Redesigning a nanobody against an HxlR family regulator

The target is a bacterial transcriptional regulator of the HxlR family: MATQQKSLCPINLALEVFGDRWSLLIVRDMMFAGKRHFREFLQSEEGISSNILTERLGKLVECGVLGKTDDPTHKQKAIYSLTPMGIDLLPVVTQIGIWGRKHTAATKASGAPAAALEKGGPPLQKKMRASLRKAHLGRADTA

The starting nanobody, numbered sequentially like the target: QVQLVESGGGLVQPGRSLRLSCAASGYSSNILYMAWYRQAPGKQRELVASILLEEYTYYADSVKGRFTISRDNGKNTVYLQMNSLKPEDTAVYYCNVLNSKYWGQGTQVTVSS

Modelled complex:
Amino acid sequence: MATQQKSLCPINLALEVFGDRWSLLIVRDMMFAGKRHFREFLQSEEGISSNILTERLGKLVECGVLGKTDDPTHKQKAIYSLTPMGIDLLPVVTQIGIWGRKHTAATKASGAPAAALEKGGPPLQKKMRASLRKAHLGRADTA
Amino acid sequence: QVQLVESGGGLVQPGRSLRLSCAASGYSSNILYMAWYRQAPGKQRELVASILLEEYTYYADSVKGRFTISRDNGKNTVYLQMNSLKPEDTAVYYCNVLNSKYWGQGTQVTVSS
Repeated sequence: MATQQKSLCPINLALEVFGDRWSLLIVRDMMFAGKRHFREFLQSEEGISSNILTERLGKLVECGVLGKTDDPTHKQKAIYSLTPMGIDLLPVVTQIGIWGRKHTAATKASGAPAAALEKGGPPLQKKMRASLRKAHLGRADTA
Repeated sequence: QVQLVESGGGLVQPGRSLRLSCAASGYSSNILYMAWYRQAPGKQRELVASILLEEYTYYADSVKGRFTISRDNGKNTVYLQMNSLKPEDTAVYYCNVLNSKYWGQGTQVTVSS
């Protein structure tokens, strides 16, 4: 009896969440550029299309990386937030950037954020995580 | 409506100083990485300096030791202190966030006798 079994390797399971071209770039933009709205994500230099962005944001909400709420100032405009699961992607985005700086065509200028992340190490990671938790989680608990 | 508003440019003589400011408004909170760029006539826009949180900075080689980037995380505001200005620093200066195609109007810096 042979049935196709989904690999339960944690690396494979993680790649099913964010192993596409765009998911971690969306997370990067939320973490470093403060992007929370659909139109802001469209402004990336990599040029994600609106159709792909719609599908990727939906996937990230469905799997629990992002939360989505209505924008109180625009009824038809959603606000996306990182969840605790999403904030836990900070080390992943960091290591991908560090790897990319060392092993690809990144310039000294384009790699500067990754160099800062590497130099700052765990203390910087702790400060960034606290900032992200405050921005994406803290205000929701005070209501 | 996101906006990036640069200010503080002007005409100055070589060797003098200017301080640029940039306010980012309309963004959600928590912009962790901000940067200054410049574009001289006929040239491509180049990264001048950047800052992650308040601590981790980068400077282009042409401005190291003369320019200092700083920011106030509470306001999404970034500053560029430009000392010992040279004619080669003449450009429109822009601020931006990581990997965004949206740009403000910039602020002109002209260094001339």

Nothing here comes from measurement; every structure and outcome is a computed prediction.

1. The first trial makes two replacements, Y27M in CDR1 and Y58D in CDR2. Y27 only grazes target A33 and E40, while Y58 rests against target K108, A109 and A112. The variant is expected to bind about as well as the starting design, which remains the template, our running best. M27 reaches target K35, but D58 finds no steady partner, and the binder's D61 loses its salt bridge to K108. Either these contacts matter little or the gains and losses cancel.

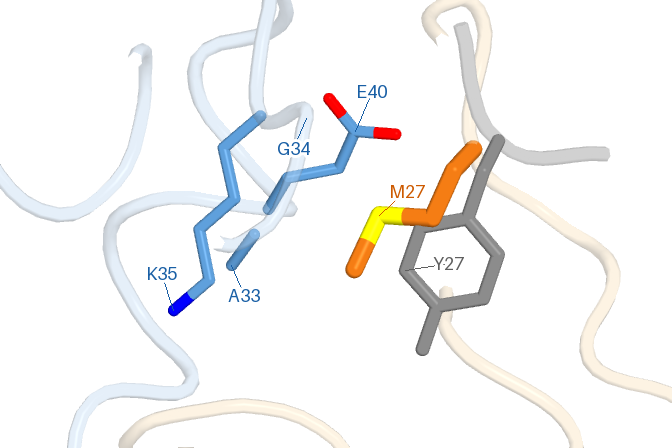
Y27M near target A33, G34, K35 and E40, with the old side chain in gray, the new one in orange and target residues in blue. These views use one predicted model apiece and draw its polar contacts as dashes; some don't hold up in repeat predictions, and the text doesn't count them.

2. N99T changes a CDR3 residue that lies against target R28 and E45 and shares a backbone hydrogen bond with E45. The prediction is that binding is essentially no different, so the template stands. T99 keeps the backbone bond and adds hydrogen bonds to target R28 and D29, while giving up the packing on E45. New polar bonds may bring little here because they replace bonds to water.

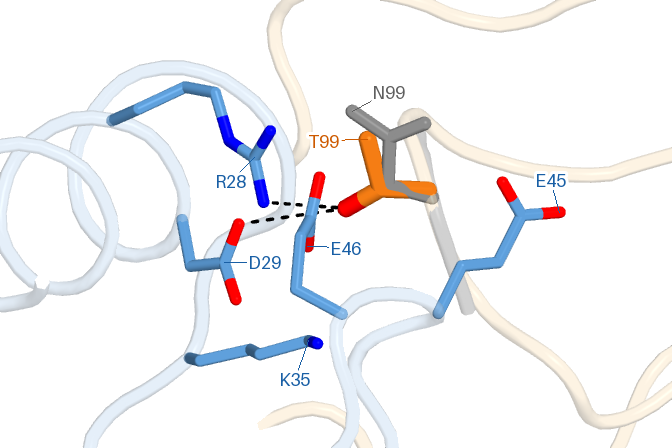
N99T beside target R28, D29, E45 and E46.

3. Y33N replaces a CDR1 tyrosine that sits against target F32 and P113 and makes a backbone hydrogen bond to F32. Next to the template, the variant is predicted to bind far worse and is dropped. No reliable bound arrangement emerges, so there are no new contacts to read. A small polar amide is probably a poor substitute for a broad ring on this nonpolar surface.

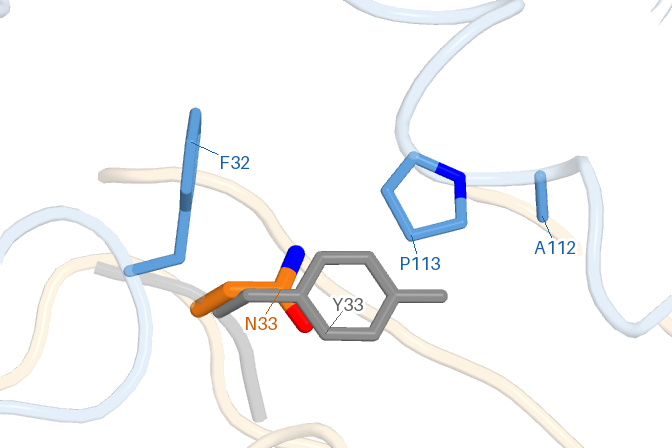
Y33N by target F32, A112 and P113.

4. Next is S28H in CDR1, where the serine touches target R36. The computed verdict is a probable improvement, and this variant becomes the template. H28 both packs against target H37 and hydrogen bonds to it. The binder's Y27 also gains contact with target G34, and N99 adds a hydrogen bond to target E45. The larger side chain seems to reach a part of the target loop that serine cannot.

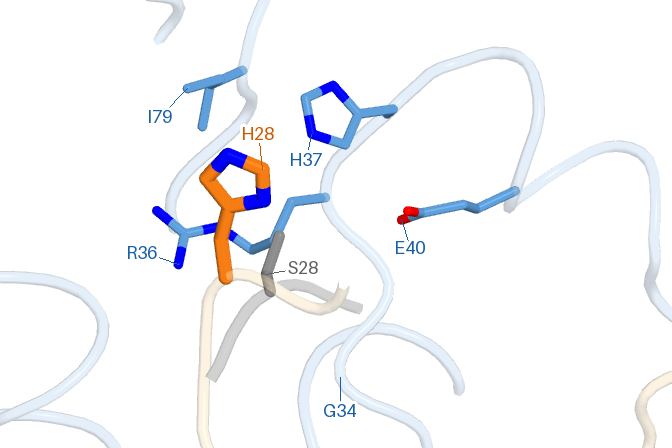
S28H near target R36, H37 and I79.

5. L32M alters a CDR1 leucine that nestles among target M31, M128 and L132, its backbone bonded to target F32. Judging by the prediction, the variant seems to bind about as strongly as the template, and L32 stays. Methionine holds the backbone bond and the contacts with M128 and L132, trading target M31 for S131. One flexible hydrophobic side chain apparently fills this space about as well as the other.

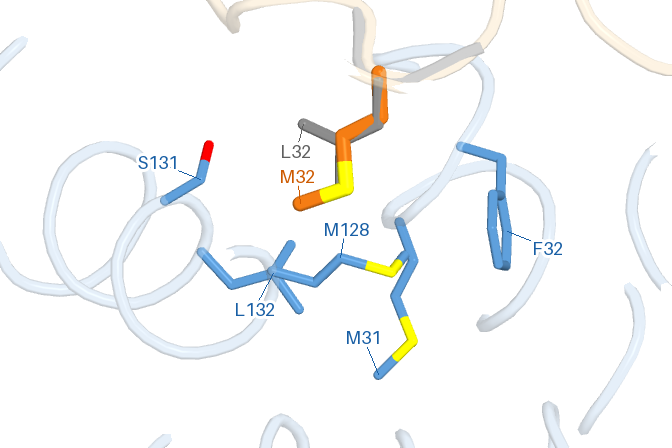
L32M among target M31, F32, M128, S131 and L132.

6. This trial pairs I31T in CDR1 with Y56S in CDR2. I31 touches target A33, and Y56 spreads across target A116, K119, G120 and L124. Set against the template, the variant is a much weaker predicted binder and is discarded. T31 still meets A33, but S56 offers only a hydrogen bond to the backbone of A116, and the binder's N99 loses its bonds to target E45. Losing the ring's broad coverage is a plausible cause, though T31 may share the blame.

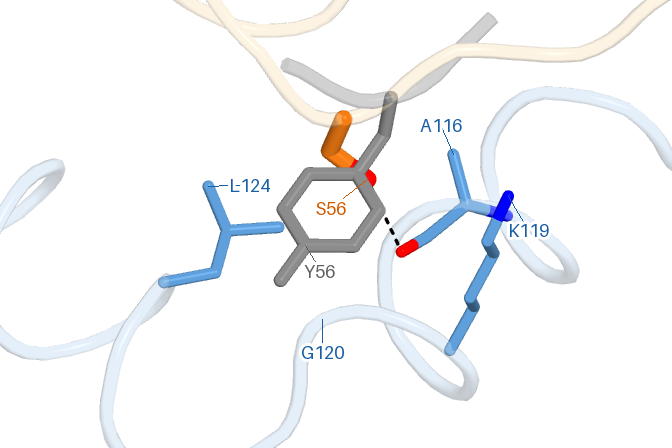
Y56S facing target A116, K119, G120 and L124.

7. L98F enlarges a CDR3 residue in contact with target R28 and F32. The variant is expected to fall short of the template, so leucine stays. F98 keeps both contacts and adds target P113, while neighboring N99 switches a hydrogen bond from target E45 to E46. Touching more does not guarantee a better fit: the rigid ring may crowd the site and nudge the loop.

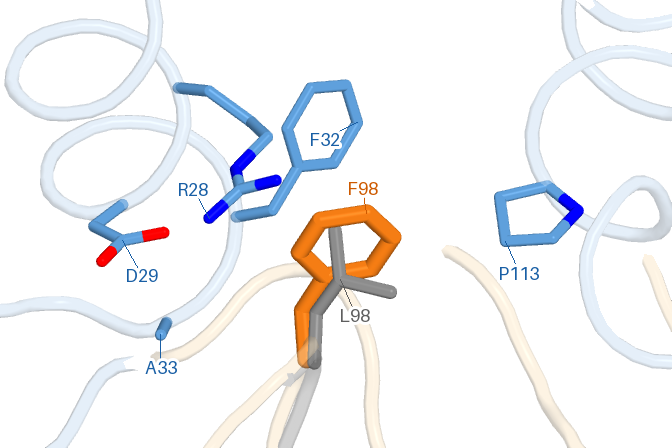
L98F near target R28, F32 and P113.

8. E55Q removes the charge from a CDR2 residue that forms a salt bridge with target K127. Predicted binding is about the same, and the template is unchanged. Q55 still hydrogen bonds to K127, which suggests that a neutral polar partner serves this lysine about as well as a charged one.

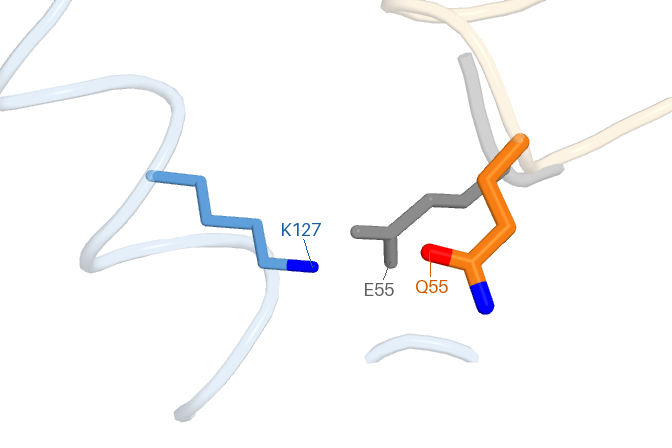
E55Q opposite target K127.

9. L32Q returns to the leucine lodged between target M31, M128 and L132. Compared with the template, the variant binds worse in the prediction and is set aside. Q32 keeps the backbone bond to target F32 and gains a hydrogen bond to target S131, but loses L132, and the binder's Y33 stops packing on F32. Since methionine is tolerated at a similar size, the likely problem is a polar amide in greasy surroundings.

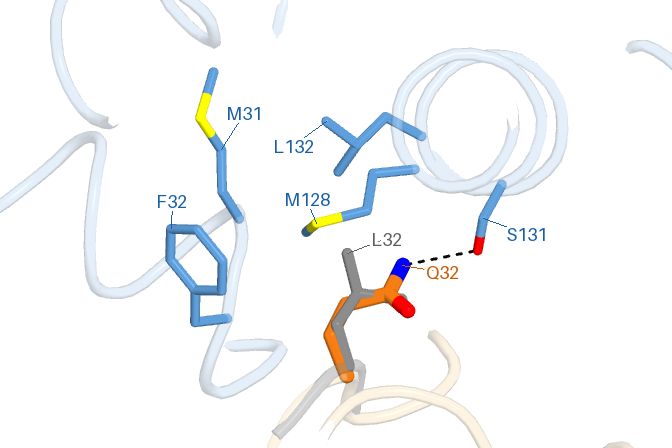
L32Q among target M31, F32, M128, S131 and L132.

10. S29W puts a large ring where a CDR1 serine just brushes target G34, R36, A135 and H136. The modelled result is a probable wash, and S29 stays. W29 settles against target G34 and E40, and the binder's Y27 picks up target H37, but H28 loses its hold on that same histidine. The loop appears to exchange one set of contacts for another of similar worth.

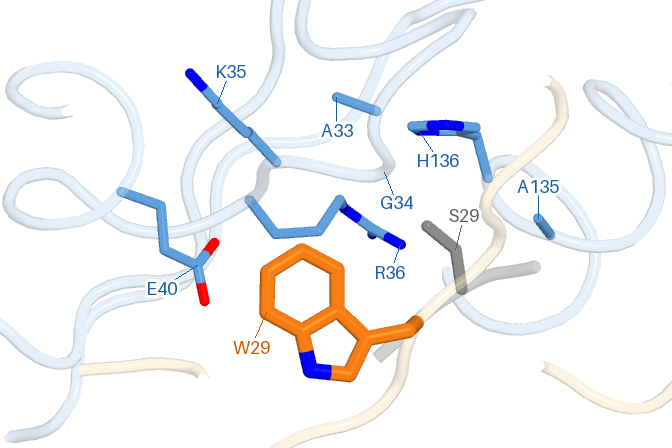
S29W near target G34, R36, E40, A135 and H136.

11. H28L in CDR1 comes together with K101R in CDR3. H28 engages target H37, while K101 runs along target Q43, S44 and E45 with a backbone bond to Q43. The variant is predicted to bind more strongly than the template, and both replacements carry forward. L28 packs against target R36, H37 and I79, and neighboring S29 now hydrogen bonds to R36. R101 keeps the lysine's contacts and adds hydrogen bonds to the backbone of target L42 and S44. Leucine's wider nonpolar contact and arginine's extra donors could each help, but this trial cannot separate them.

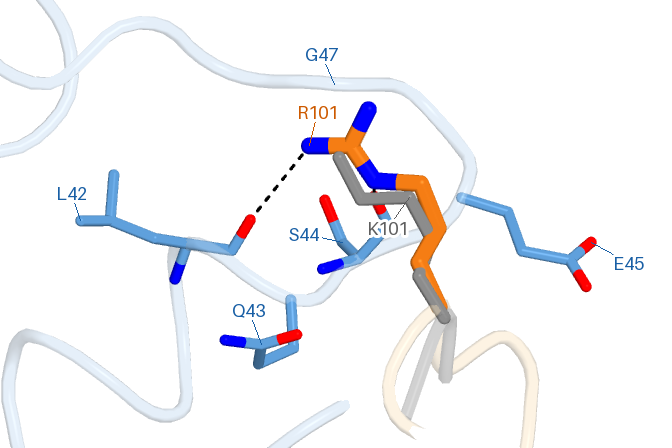
K101R along target L42, Q43, S44 and E45.

12. S29T and Y56D change the CDR1 serine bonded to target R36 and the CDR2 tyrosine covering target A116, K119, G120 and L124. The variant is predicted to be a weaker binder than the template, and neither is kept. T29 makes a backbone bond to target G34, while L28 loses all three of its partners. D56 has no lasting contact. Either the shifted CDR1 or the uncovered helix could account for the decline.

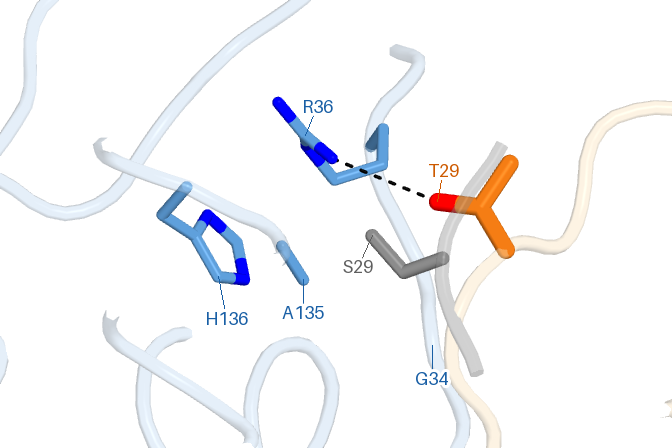
S29T near target G34, R36, A135 and H136.

13. N30F replaces a CDR1 asparagine that is now only in glancing contact with target G34 and S131. The variant is expected to surpass the template, and it takes over that role. Yet F30 itself hardly meets S131. Elsewhere, the binder's L32 gains packing on target F32, and Y58 loses target A109. The contacts do not really explain the gain, though an indirect effect on loop shape is possible.

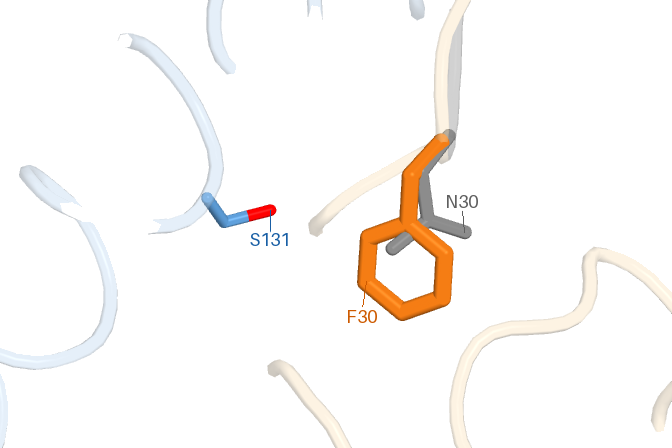
N30F near target S131.

14. This trial combines L52F in CDR2 with N99K in CDR3. L52 fits among target F32, L117, L124 and M128, and N99 lies against target R28 and E45. The pair is predicted to make binding worse and is not adopted. F52 gains target P113 and A116 but gives up L124, and the binder's Y33 loses its packing on F32. K99 keeps the asparagine's contacts. The ring may crowd Y33, although a positive charge beside target R28 could also cost something.

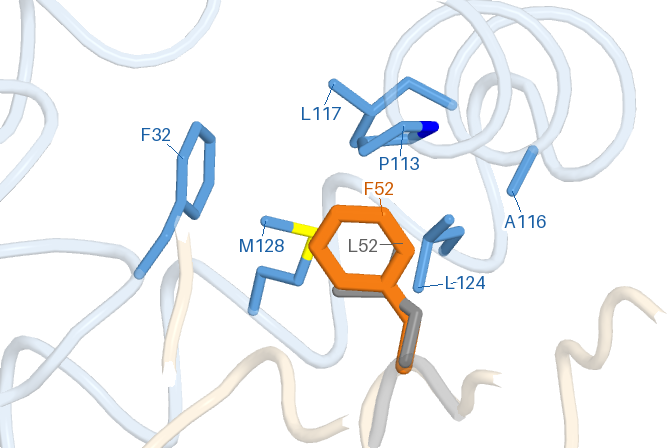
L52F among target F32, P113, A116, L117, L124 and M128.

15. S29I and L52T alter the CDR1 serine bonded to target R36 and the CDR2 leucine in the hydrophobic patch around target F32 and M128. Next to the template, predicted binding is far worse, and both are dropped. The model finds no convincing way to seat this variant. Isoleucine cannot make the serine's side-chain hydrogen bond, and threonine is shorter and more polar than leucine, so either or both may be responsible.

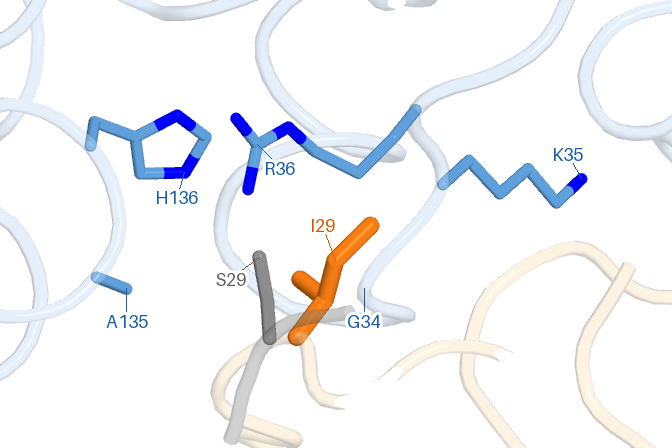
S29I, with the variant laid onto the earlier design's pose, near target G34, R36, A135 and H136.

16. Y33M is tried alongside N99K. Y33 lies on target F32 and P113, and N99 on target R28 and E45. The computed outcome is a probable impairment, leaving the template in place. Both new residues retain their predecessors' partners and backbone bonds, so the contacts give no clear explanation. Methionine may cover the surface less well than a ring, or the lysine may be unwelcome, but N99K is never tested alone.

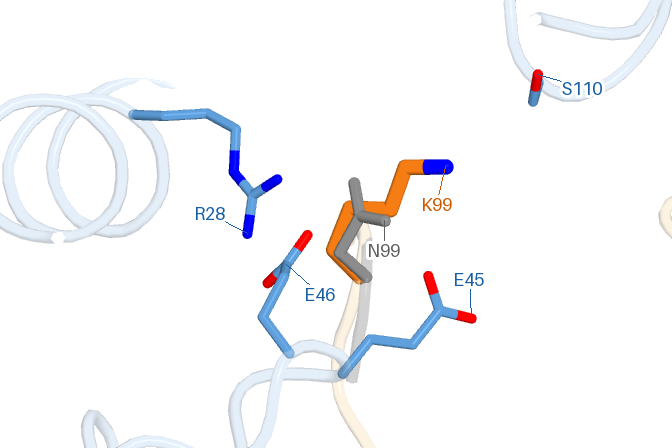
N99K near target R28, E45 and E46.

17. L52I and L53A change adjacent CDR2 leucines. L52 contacts target F32, L117, L124 and M128, and L53 contacts target L124, K127 and M128. The variant is predicted to bind less strongly than the template and is not kept. I52 no longer reaches F32, and A53 only skims L124. Both thin out the hydrophobic packing, which probably explains the loss, though their shares are unknown.

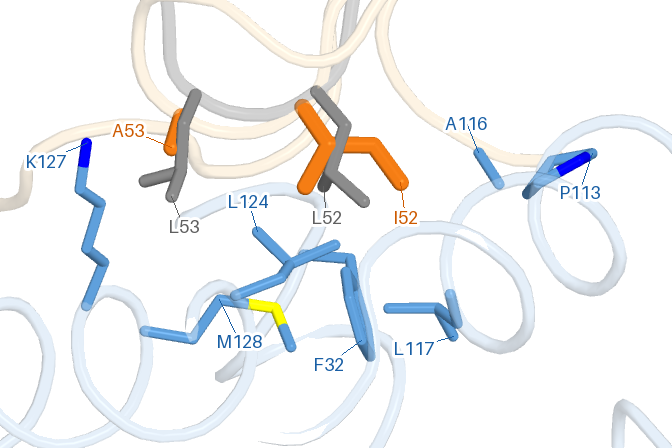
L52I and L53A near target F32, L117, L124, K127 and M128.

The best design is the template from trial 13, which carries S28L, N30F and K101R. It is predicted to bind far better than the starting nanobody, with a confidently modelled interface.

Its sequence is: QVQLVESGGGLVQPGRSLRLSCAASGYLSFILYMAWYRQAPGKQRELVASILLEEYTYYADSVKGRFTISRDNGKNTVYLQMNSLKPEDTAVYYCNVLNSRYWGQGTQVTVSS

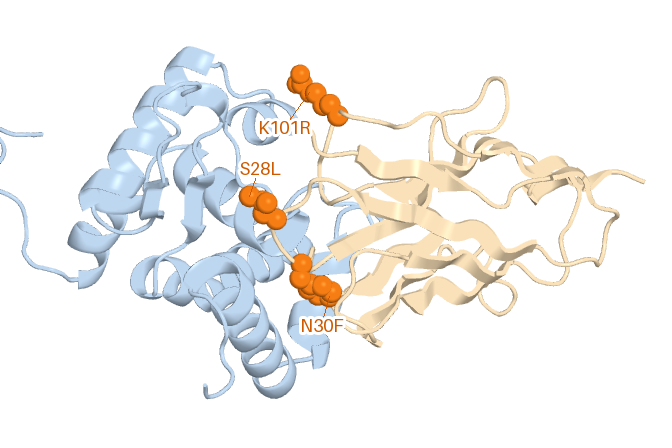
The final complex, with the target in pale blue, the binder in pale orange and the side chains that differ from the start as orange spheres.

So what does this target want? The predictions favor well-fitted hydrophobic cover for the surface formed by target F32, P113, L117, L124 and M128. On the binder, that means tyrosine at 33, leucine or methionine at 32, and leucine at 98. Leucines at 52 and 53 and tyrosine at 56 also look worth keeping, though they are only ever changed in paired replacements. Backbone hydrogen bonds from binder positions 32 and 33 to target F32, 99 to E45, and 101 to Q43 run through the final interface.

The predicted gains come around that core: a side chain at binder position 28 that reaches target H37, phenylalanine at 30 for unclear reasons, and leucine at 28 together with arginine at 101. Glutamine at 55, threonine at 99 and tryptophan at 29 are tolerated without benefit. The predictions argue against polar amides at 32 or 33 and a ring at 98, and more tentatively against small polar residues at 56, reshaping or shrinking the leucines at 52 and 53, and lysine at 99.